# Antibody mutants against a YdhG-like protein

The target is a bacterial YdhG-like domain-containing protein: MSESTSFDVLVDKYISQFPSDVQVKLQSLRQIISNSAPNAVEKISYKMPTYAEHGNLVHFAAYSKHIGFYPGASGIEAFKEELSRYKGAKGSVQFPLDQPLPEELIRRIVEFRVRANVEKSREKKRKK

The starting antibody Fv, numbered sequentially along its heavy (HC) and light (LC) chains: VH: QITLKESGPTLVKPTQTLTLTCTFSGFSLSTTSVGVSWIRQPPGKALEWLASIFTNNYKDYNPSLKSRLTVTKDTSKNQVVLTMTNMDPVDTATYYCARNRNRLIYYWGQGTLVTVSS VL: DIQMTQSPSSLSTSVGDRVTITCRASQDILRALAWYQQKPGKAPKLLIYDAESLQSGVASRFSGSGSGTDFTFTISSLQPEDVATYFCQQYWSFPATFGQGTKLEIK

Predicted structure:
């Protein structure tokens, strides 16, 4: 990961389009994800902030009343019970804007995704 | 070009409070998820991370020293300030400020030696 | 806290020699390991991150490898300007912790 990268600017620009109270929450989520995946590349994919390390890890996006968090199907399934109080789908979960983010849960989900991607990458190298 | 420079007293008496200022250039804490960290190195010993502060005013402190540390920033001056209370001779060290992303240190200041002695 | 143990603590070798330094983490840190060079009287300089990725502007004779708990730093052909202390840092979990360093000298 480069210290000086244009991807930081693109995610800043994405966040800047929202009301200031939403921006604060998005920057907090960004910090949690970055801390939980210290080697991840930050970029824009599917018009959303995206984090990748040996493949995509997570995405997020803001909507009118919630933040969409996209850890993929394996991330949702692994934390299914703890995520059950939120609205969601196979690969996504909604965090209401009028509630605090579940910071420790998000950290654990991201760390799970990092470990899964790193392990999958190791398995590919061994088969070669 | 990114630079960081530490300033403050080089001699402090036991029980006094140390205040160090990091003045940096080539980046801003107002526009990215980049942070500034304080790290110290006692003579002949391993480096020890002390604290970090980020653009969004998120702060992290070494748990073993948390009760003694405060980190603040002044984005208009490109400065970060470390305050460490109740200094003891064992706190004698070279103190560095550094630019980090998360906990990875990319750029270091030159360091300033702080001696704690009666 | 994650303890980082380096080996050896010092090393004396000749120009042109291959240098190998190891770093062991007390628990799995995946690939969140960095290597720094600190020349006498100077600030540390980041050489390697993500266990094996070279920082911009760092000479290709420097390399890193490893994952999990065991990591290796290598200088393929030692140069006179490489006299320094080298240390590793884990940045997987809070707080960030550092190895005690390896002092490299030319005999």
């Amino acid at each position: 990961m480069s210290e000086s990268t244009s991807f930081d600017v693109l995610v800043d620009k994405y966040i800047s389009q929202f009301p200031s109270d939403v921006q604060v929450k998005l920057q907090s989520l960004r910090q949690i994800i970055s801390n939980s995946a210290p080697n991840a590349v930050e970029k824009i994919s599917y018009k959303m902030p995206t984090y990748a390390e040996h493949g995509n890890l997570v995405h997020f996006a803001a909507y009118s009343k919630h933040i969409g968090f996209y850890p993929g199907a394996s991330g949702i399934e692994a934390f299914k019970e703890e995520l059950s109080r939120y609205k969601g789908a196979k690969g996504s979960v909604q965090f209401p804007l009028d509630q605090p983010l579940p910071e420790e849960l998000i950290r654990r989900i991201v760390e799970f995704r990092v470990r899964a991607n790193v392990e999958k990458s190791r398995e590919k190298k061994r088969k070669k | 070009q990114i630079t960081l420079k530490e300033s403050g007293p080089t001699l402090v008496k036991p029980t006094q409070t140390l205040t160090l200022t990091c003045t940096f250039s080539g980046f801003s804490l107002s526009t990215t998820s980049v942070g500034v960290s304080w790290i110290r190195q006692p003579p002949g010993k391993a480096l020890e991370w002390l604290a970090s502060i980020f653009t969004n005013n998120y702060k992290d402190y070494n748990p073993s020293l948390k009760s003694r540390l405060t980190v603040t920033k002044d984005t208009s001056k490109n400065q970060v300030v470390l305050t460490m209370t109740n200094m003891d001779p064992v706190d004698t060290a070279t103190y560095y400020c550094a630019r980090n992303r998360n906990r990875l240190i990319y750029y270091w200041g030159q360091g300033t030696l702080v001696t704690v002695s009666s | 806290d994650i303890q980082m143990t380096q080996s050896p603590s010092s090393l004396s070798t000749s120009v042109g020699d291959r240098v190998t330094i190891t770093c062991r983490a007390s628990q799995d840190i995946l690939r969140a390991l960095a290597w720094y060079q600190q020349k006498p009287g100077k600030a540390p300089k980041l050489l390697i991150y993500d266990a094996e990725s070279l920082q911009s502007g760092v000479a290709s004779r420097f390399s890193g490898s490893g994952s999990g708990t065991d990591f290796t730093f290598t200088i393929s052909s030692l140069q006179p300007e490489d006299v320094a202390t080298y240390f590793c840092q884990q940045y997987w979990s809070f707080p960030a912790t550092f190895g005690q360093g390896t002092k490299l000298e030319i005999k």

All structures and binding effects described here are computed predictions, not laboratory measurements.

## The third CDR loops and their neighbours

How would you characterise the effect of HC N102->T/LC L30->Y on binding?

Very unfavourable: predicted binding falls far below that of the starting design, our first incumbent. HC N102 hydrogen-bonds to the backbone of target S34 and rests against S34 and P38, while LC L30 leans on R115 (residues without a chain label are the target's). The mutant cannot be placed reliably. Threonine may be too short or tyrosine too bulky, but their effects cannot be separated.

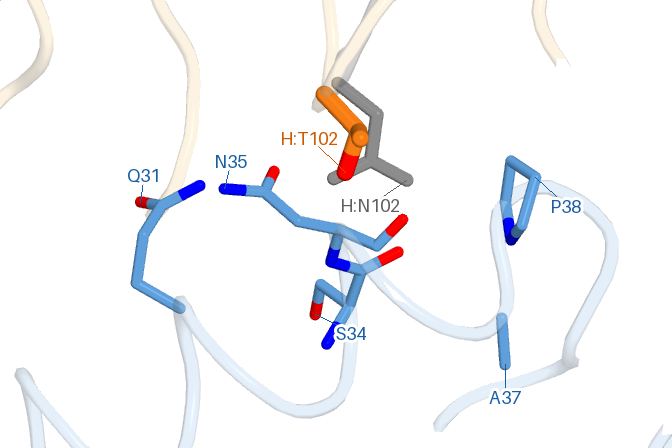
HC N102->T overlaid on the incumbent's pose, with the old side chain gray, the new one orange, and target Q31, S34, N35, A37 and P38 blue. Each close-up shows one of several predicted models, with close polar atoms joined by dashes; only those that persist from model to model count as bonds in the text.

What does HC R101->T/LC L30->M do to affinity?

It lowers predicted affinity sharply. HC R101 forms a salt bridge with target D8, which a short, neutral threonine cannot reproduce. Methionine keeps LC 30 hydrophobic but is more flexible than the leucine beside R115. No dependable binding arrangement emerges, and either mutation could be responsible.

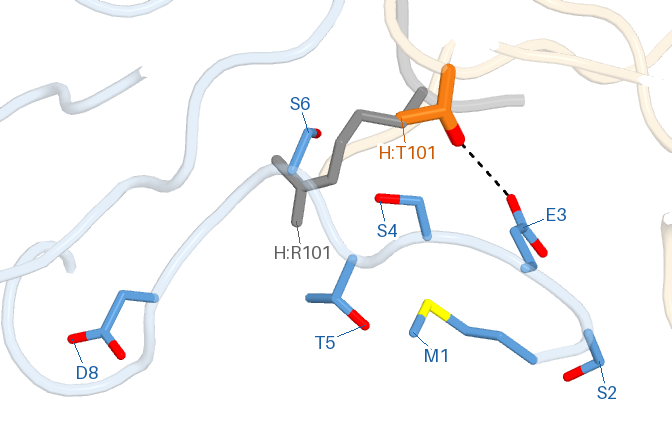
HC R101->T beside target M1 through S6 and D8.

Up, down or flat: how does LC E52->A/LC Y91->T affect binding?

Far down, the prediction says. LC E52 only grazes target K125, whereas LC Y91 lies against loop residues P38 and N39 and hydrogen-bonds to N39. Losing that ring seems the likelier cause, though the mutant has no trustworthy structure to confirm it.

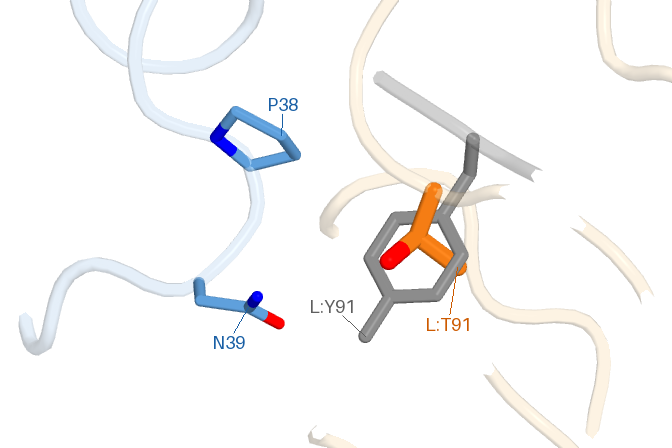
LC Y91->T overlaid on the incumbent's pose, with target P38 and N39.

Is binding up, down or flat after HC R103->Y/LC L30->M?

Down steeply in the calculation. HC R103 donates a hydrogen bond to the backbone of target N35, a reach that rigid tyrosine may not match. The mutant's position on the target is unresolved. Methionine in place of the leucine against R115 has now appeared in two poor mutants, but never alone.

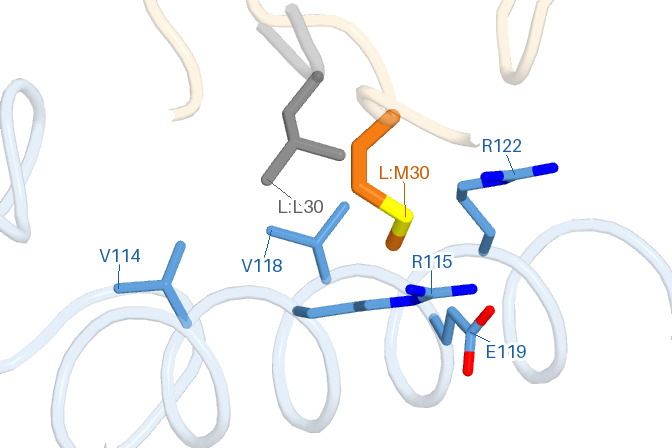
LC L30->M with target V114, R115, V118, E119 and R122.

## Around target Q31 and N39

Does the HC Y58->T/HC Y107->H mutant hold the target more tightly?

Seemingly not; its predicted grip loosens greatly, and the starting design remains the incumbent. HC Y58 sits against target Q31 on a helix, and HC Y107 against E3 near the N-terminus. Both replacements are smaller, so lost packing may explain why the mutant finds no convincing fit.

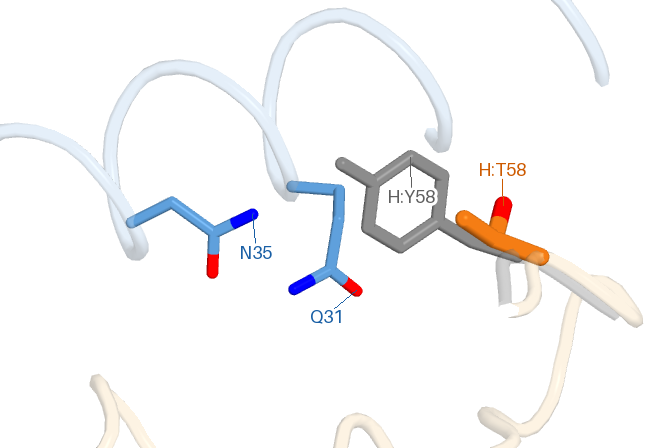
HC Y58->T overlaid on the incumbent's pose, with target Q31 and N35.

Could you tell me whether HC S33->R/LC R31->T improves affinity?

Yes, predicted affinity improves, and this mutant becomes the incumbent. HC S33 hardly reaches target D8, R30 and Q31. The longer arginine forms a salt bridge with E42, hydrogen-bonds to S34 and the R30 backbone, and packs against R30 and Q31, despite R30's like charge.

LC R31 makes a backbone hydrogen bond to N39 but sits near positively charged K125. Threonine gives up both the bond and the repulsion, merely brushing N39 and V118. The gain could come from the new heavy-chain contacts, the charge relief, or both.

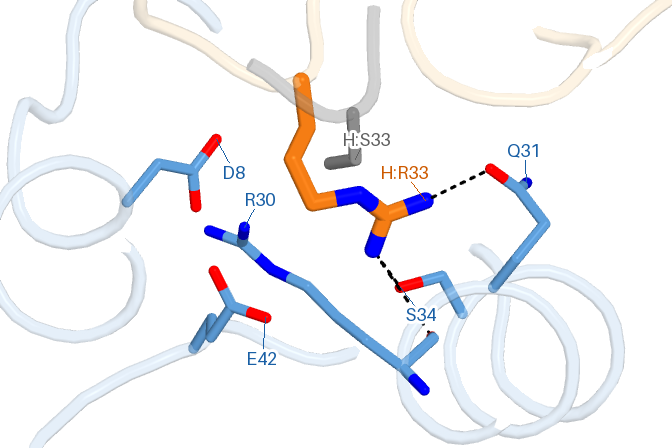
HC S33->R with target D8, R30, Q31, S34 and E42.

How would you describe the effect of HC Y58->W/LC L30->I?

Neutral: predicted binding is about the same, so the incumbent stays. Tryptophan lies against target Q31 as tyrosine does. Isoleucine extends the contact with R115 to V114 and V118, and LC D50 gains a hydrogen bond to target H54. These additions bring no evident benefit, but an aromatic swap and a branched aliphatic swap appear tolerable together.

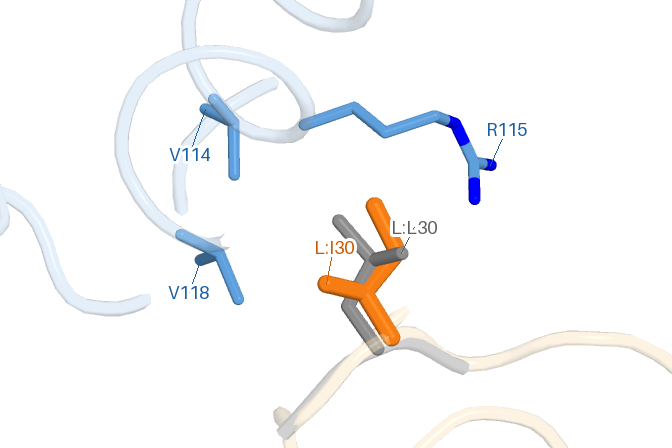
LC L30->I with target V114, R115 and V118.

What happens to affinity with HC R103->H/LC Y91->R?

It is predicted to plunge. Histidine may be too short to keep HC R103's bond to the target N35 backbone. Arginine at LC 91 puts a flexible, charged chain where a ring covers P38 and N39. No credible complex emerges, echoing the earlier paired replacements at both positions.

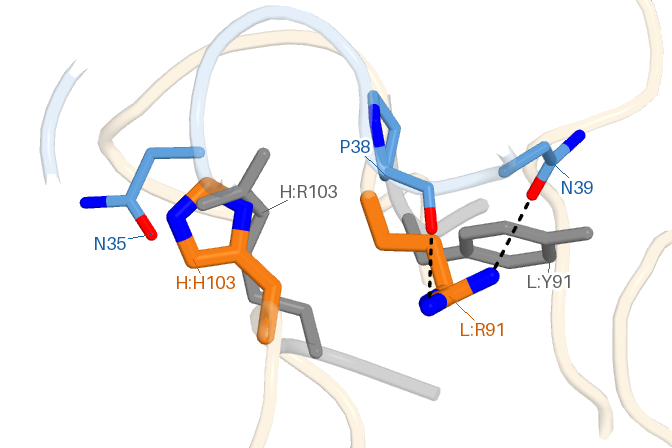
LC Y91->R and HC R103->H with target N35, P38 and N39.

Which way does LC L30->R/LC T31->S move binding: up, down or flat?

Down, by a large predicted margin. LC T31 has only glancing contact with target N39 and V118, so serine seems a modest change. Arginine at LC 30, however, would bring a positive charge to where leucine meets R115. Repulsion is plausible, though the mutant's geometry is too uncertain to show it.

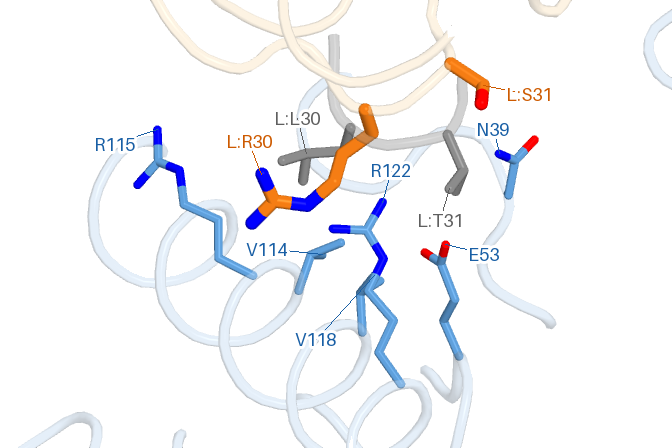
LC L30->R/LC T31->S with target N39, E53, V114, R115, V118 and R122.

## HC CDR2 and the target's N-terminal stretch

Up, down or flat: binding after HC F54->K/HC T55->P?

Up, as modelled, and this mutant is the new incumbent. HC F54 scarcely meets target Q31. Lysine packs against it and hydrogen-bonds to Q31, S34 and N35, a polar helix face that probably suits an amine better than a phenyl ring. HC T55 has no lasting contact, while proline rests against hydrophobic F7.

The binder also shifts: HC R33 now meets F7 and forms a salt bridge with D12, and HC V34 touches E3. The credit belongs to the pair of mutations, perhaps partly through this repositioning.

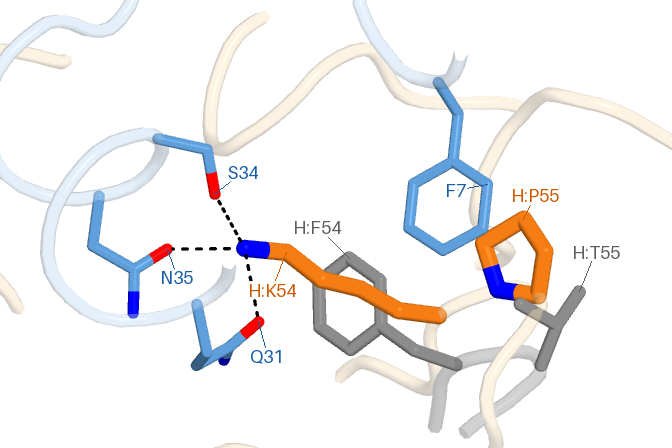
HC F54->K/HC T55->P with target F7, Q31, S34 and N35.

Does the HC V34->K/LC Q55->A mutant grip the target more tightly?

Seemingly not; its predicted hold weakens. Lysine near target E3 sounds attractive, but it only skims E3 and S4, losing valine's packing without forming a salt bridge. Alanine loses LC Q55's hydrogen bond to the M1 backbone and makes no stable contact. Either loss could matter.

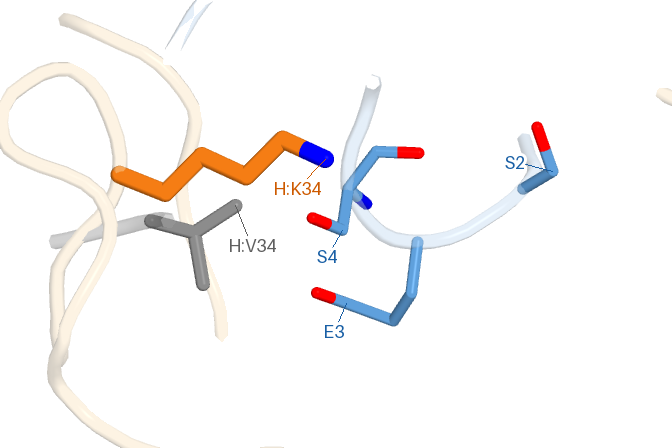
HC V34->K with target S2, E3 and S4.

Would you say HC R33->Y/LC W92->V improves affinity?

No, computed affinity drops severely. HC R33 lies along target F7 and V9 and pairs with D12, a salt bridge tyrosine cannot make. LC W92 spans P38, E111 and V114, probably too broad a patch for valine. The mutant cannot be positioned with confidence, so both explanations are inferences.

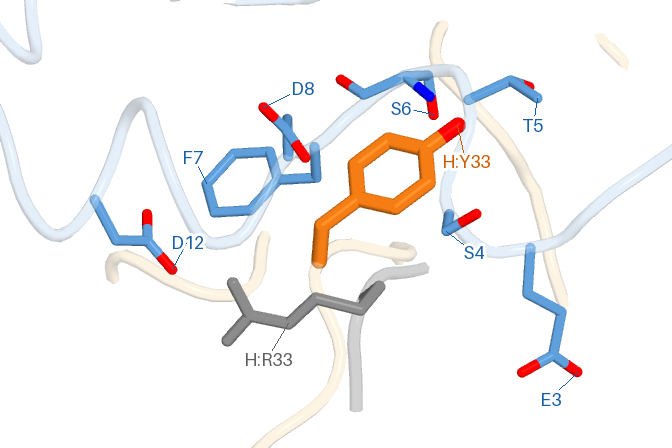
HC R33->Y overlaid on the incumbent's pose, with target E3 through D8 and D12.

How would you characterise binding with HC R101->Y/LC T31->V?

Strongly unfavourable: binding is expected to suffer badly. In the incumbent, HC R101 packs against target M1 and S6 and hydrogen-bonds to the backbones of T5 and A40. Tyrosine lacks arginine's several donors for such bridging. LC T31 only brushes V118 and R122, so suspicion falls mainly on the heavy-chain mutation, although no reliable complex is available to check.

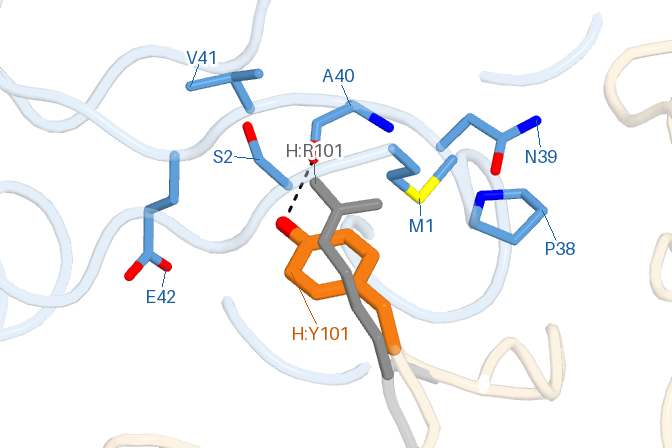
HC R101->Y with target M1, S2 and P38 through E42.

What does HC V34->H/HC K54->S do to affinity?

It lowers predicted affinity, and the incumbent stands. Histidine trades valine's contact with target E3 for one with T5. Serine loses lysine's hydrogen bonds to Q31, S34 and N35, retaining just a faint touch on Q31. HC D60 also loses its bond to Q31, and HC Y106 moves from E3 to M1. The sparse contacts of both serine and phenylalanine suggest that HC 54 benefits from length combined with a hydrogen-bond donor.

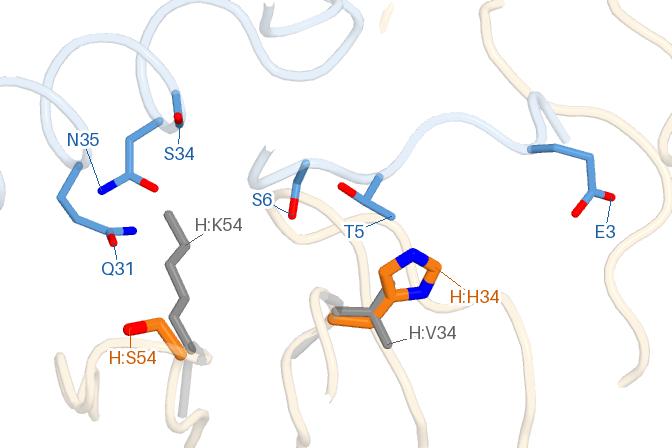
HC V34->H/HC K54->S with target E3, T5, S6, Q31, S34 and N35.

## The whole interface

The best design carries HC S33->R/HC F54->K/HC T55->P/LC R31->T and is predicted to bind far better than the start, with a confidently modelled interface.

Its sequence: VH: QITLKESGPTLVKPTQTLTLTCTFSGFSLSTTRVGVSWIRQPPGKALEWLASIKPNNYKDYNPSLKSRLTVTKDTSKNQVVLTMTNMDPVDTATYYCARNRNRLIYYWGQGTLVTVSS VL: DIQMTQSPSSLSTSVGDRVTITCRASQDILTALAWYQQKPGKAPKLLIYDAESLQSGVASRFSGSGSGTDFTFTISSLQPEDVATYFCQQYWSFPATFGQGTKLEIK

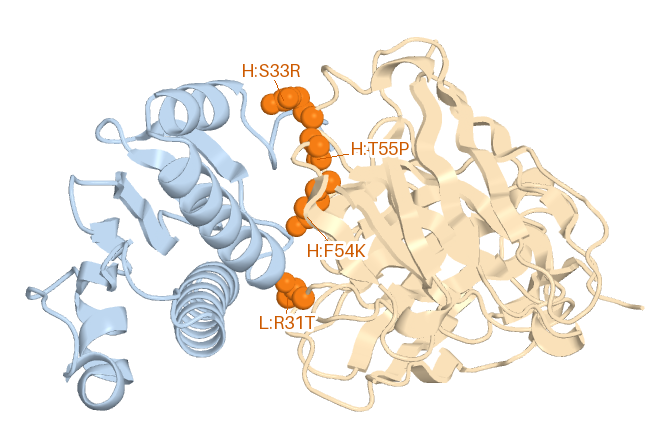
The final complex, with the target pale blue, the binder pale orange and side chains that differ from the start as orange spheres.

On the target helix bearing Q31, S34 and N35, the predictions favour hydrogen-bonding side chains with enough reach: HC K54, HC N102 and HC R103, alongside an aromatic ring at HC 58. Towards the N-terminus, they favour arginine at HC 33 for D12 and at HC 101 for backbone bonds, compact packing from HC P55 on F7 and HC V34 on E3, and LC Q55 bonding to M1.

The P38–N39 loop appears to suit the large rings of LC Y91 and LC W92. The helix bearing V114, R115 and V118 accepts leucine or isoleucine at LC 30, with acidic LC D28 and LC E52 pairing with its positive charges.

Because the mutations come in pairs, each single-position preference is an inference. Taken together, the predictions argue against shrinking the contacting aromatics, replacing the arginines at HC 33, 101 and 103, shortening HC K54, or placing positive charge beside target R115 and K125.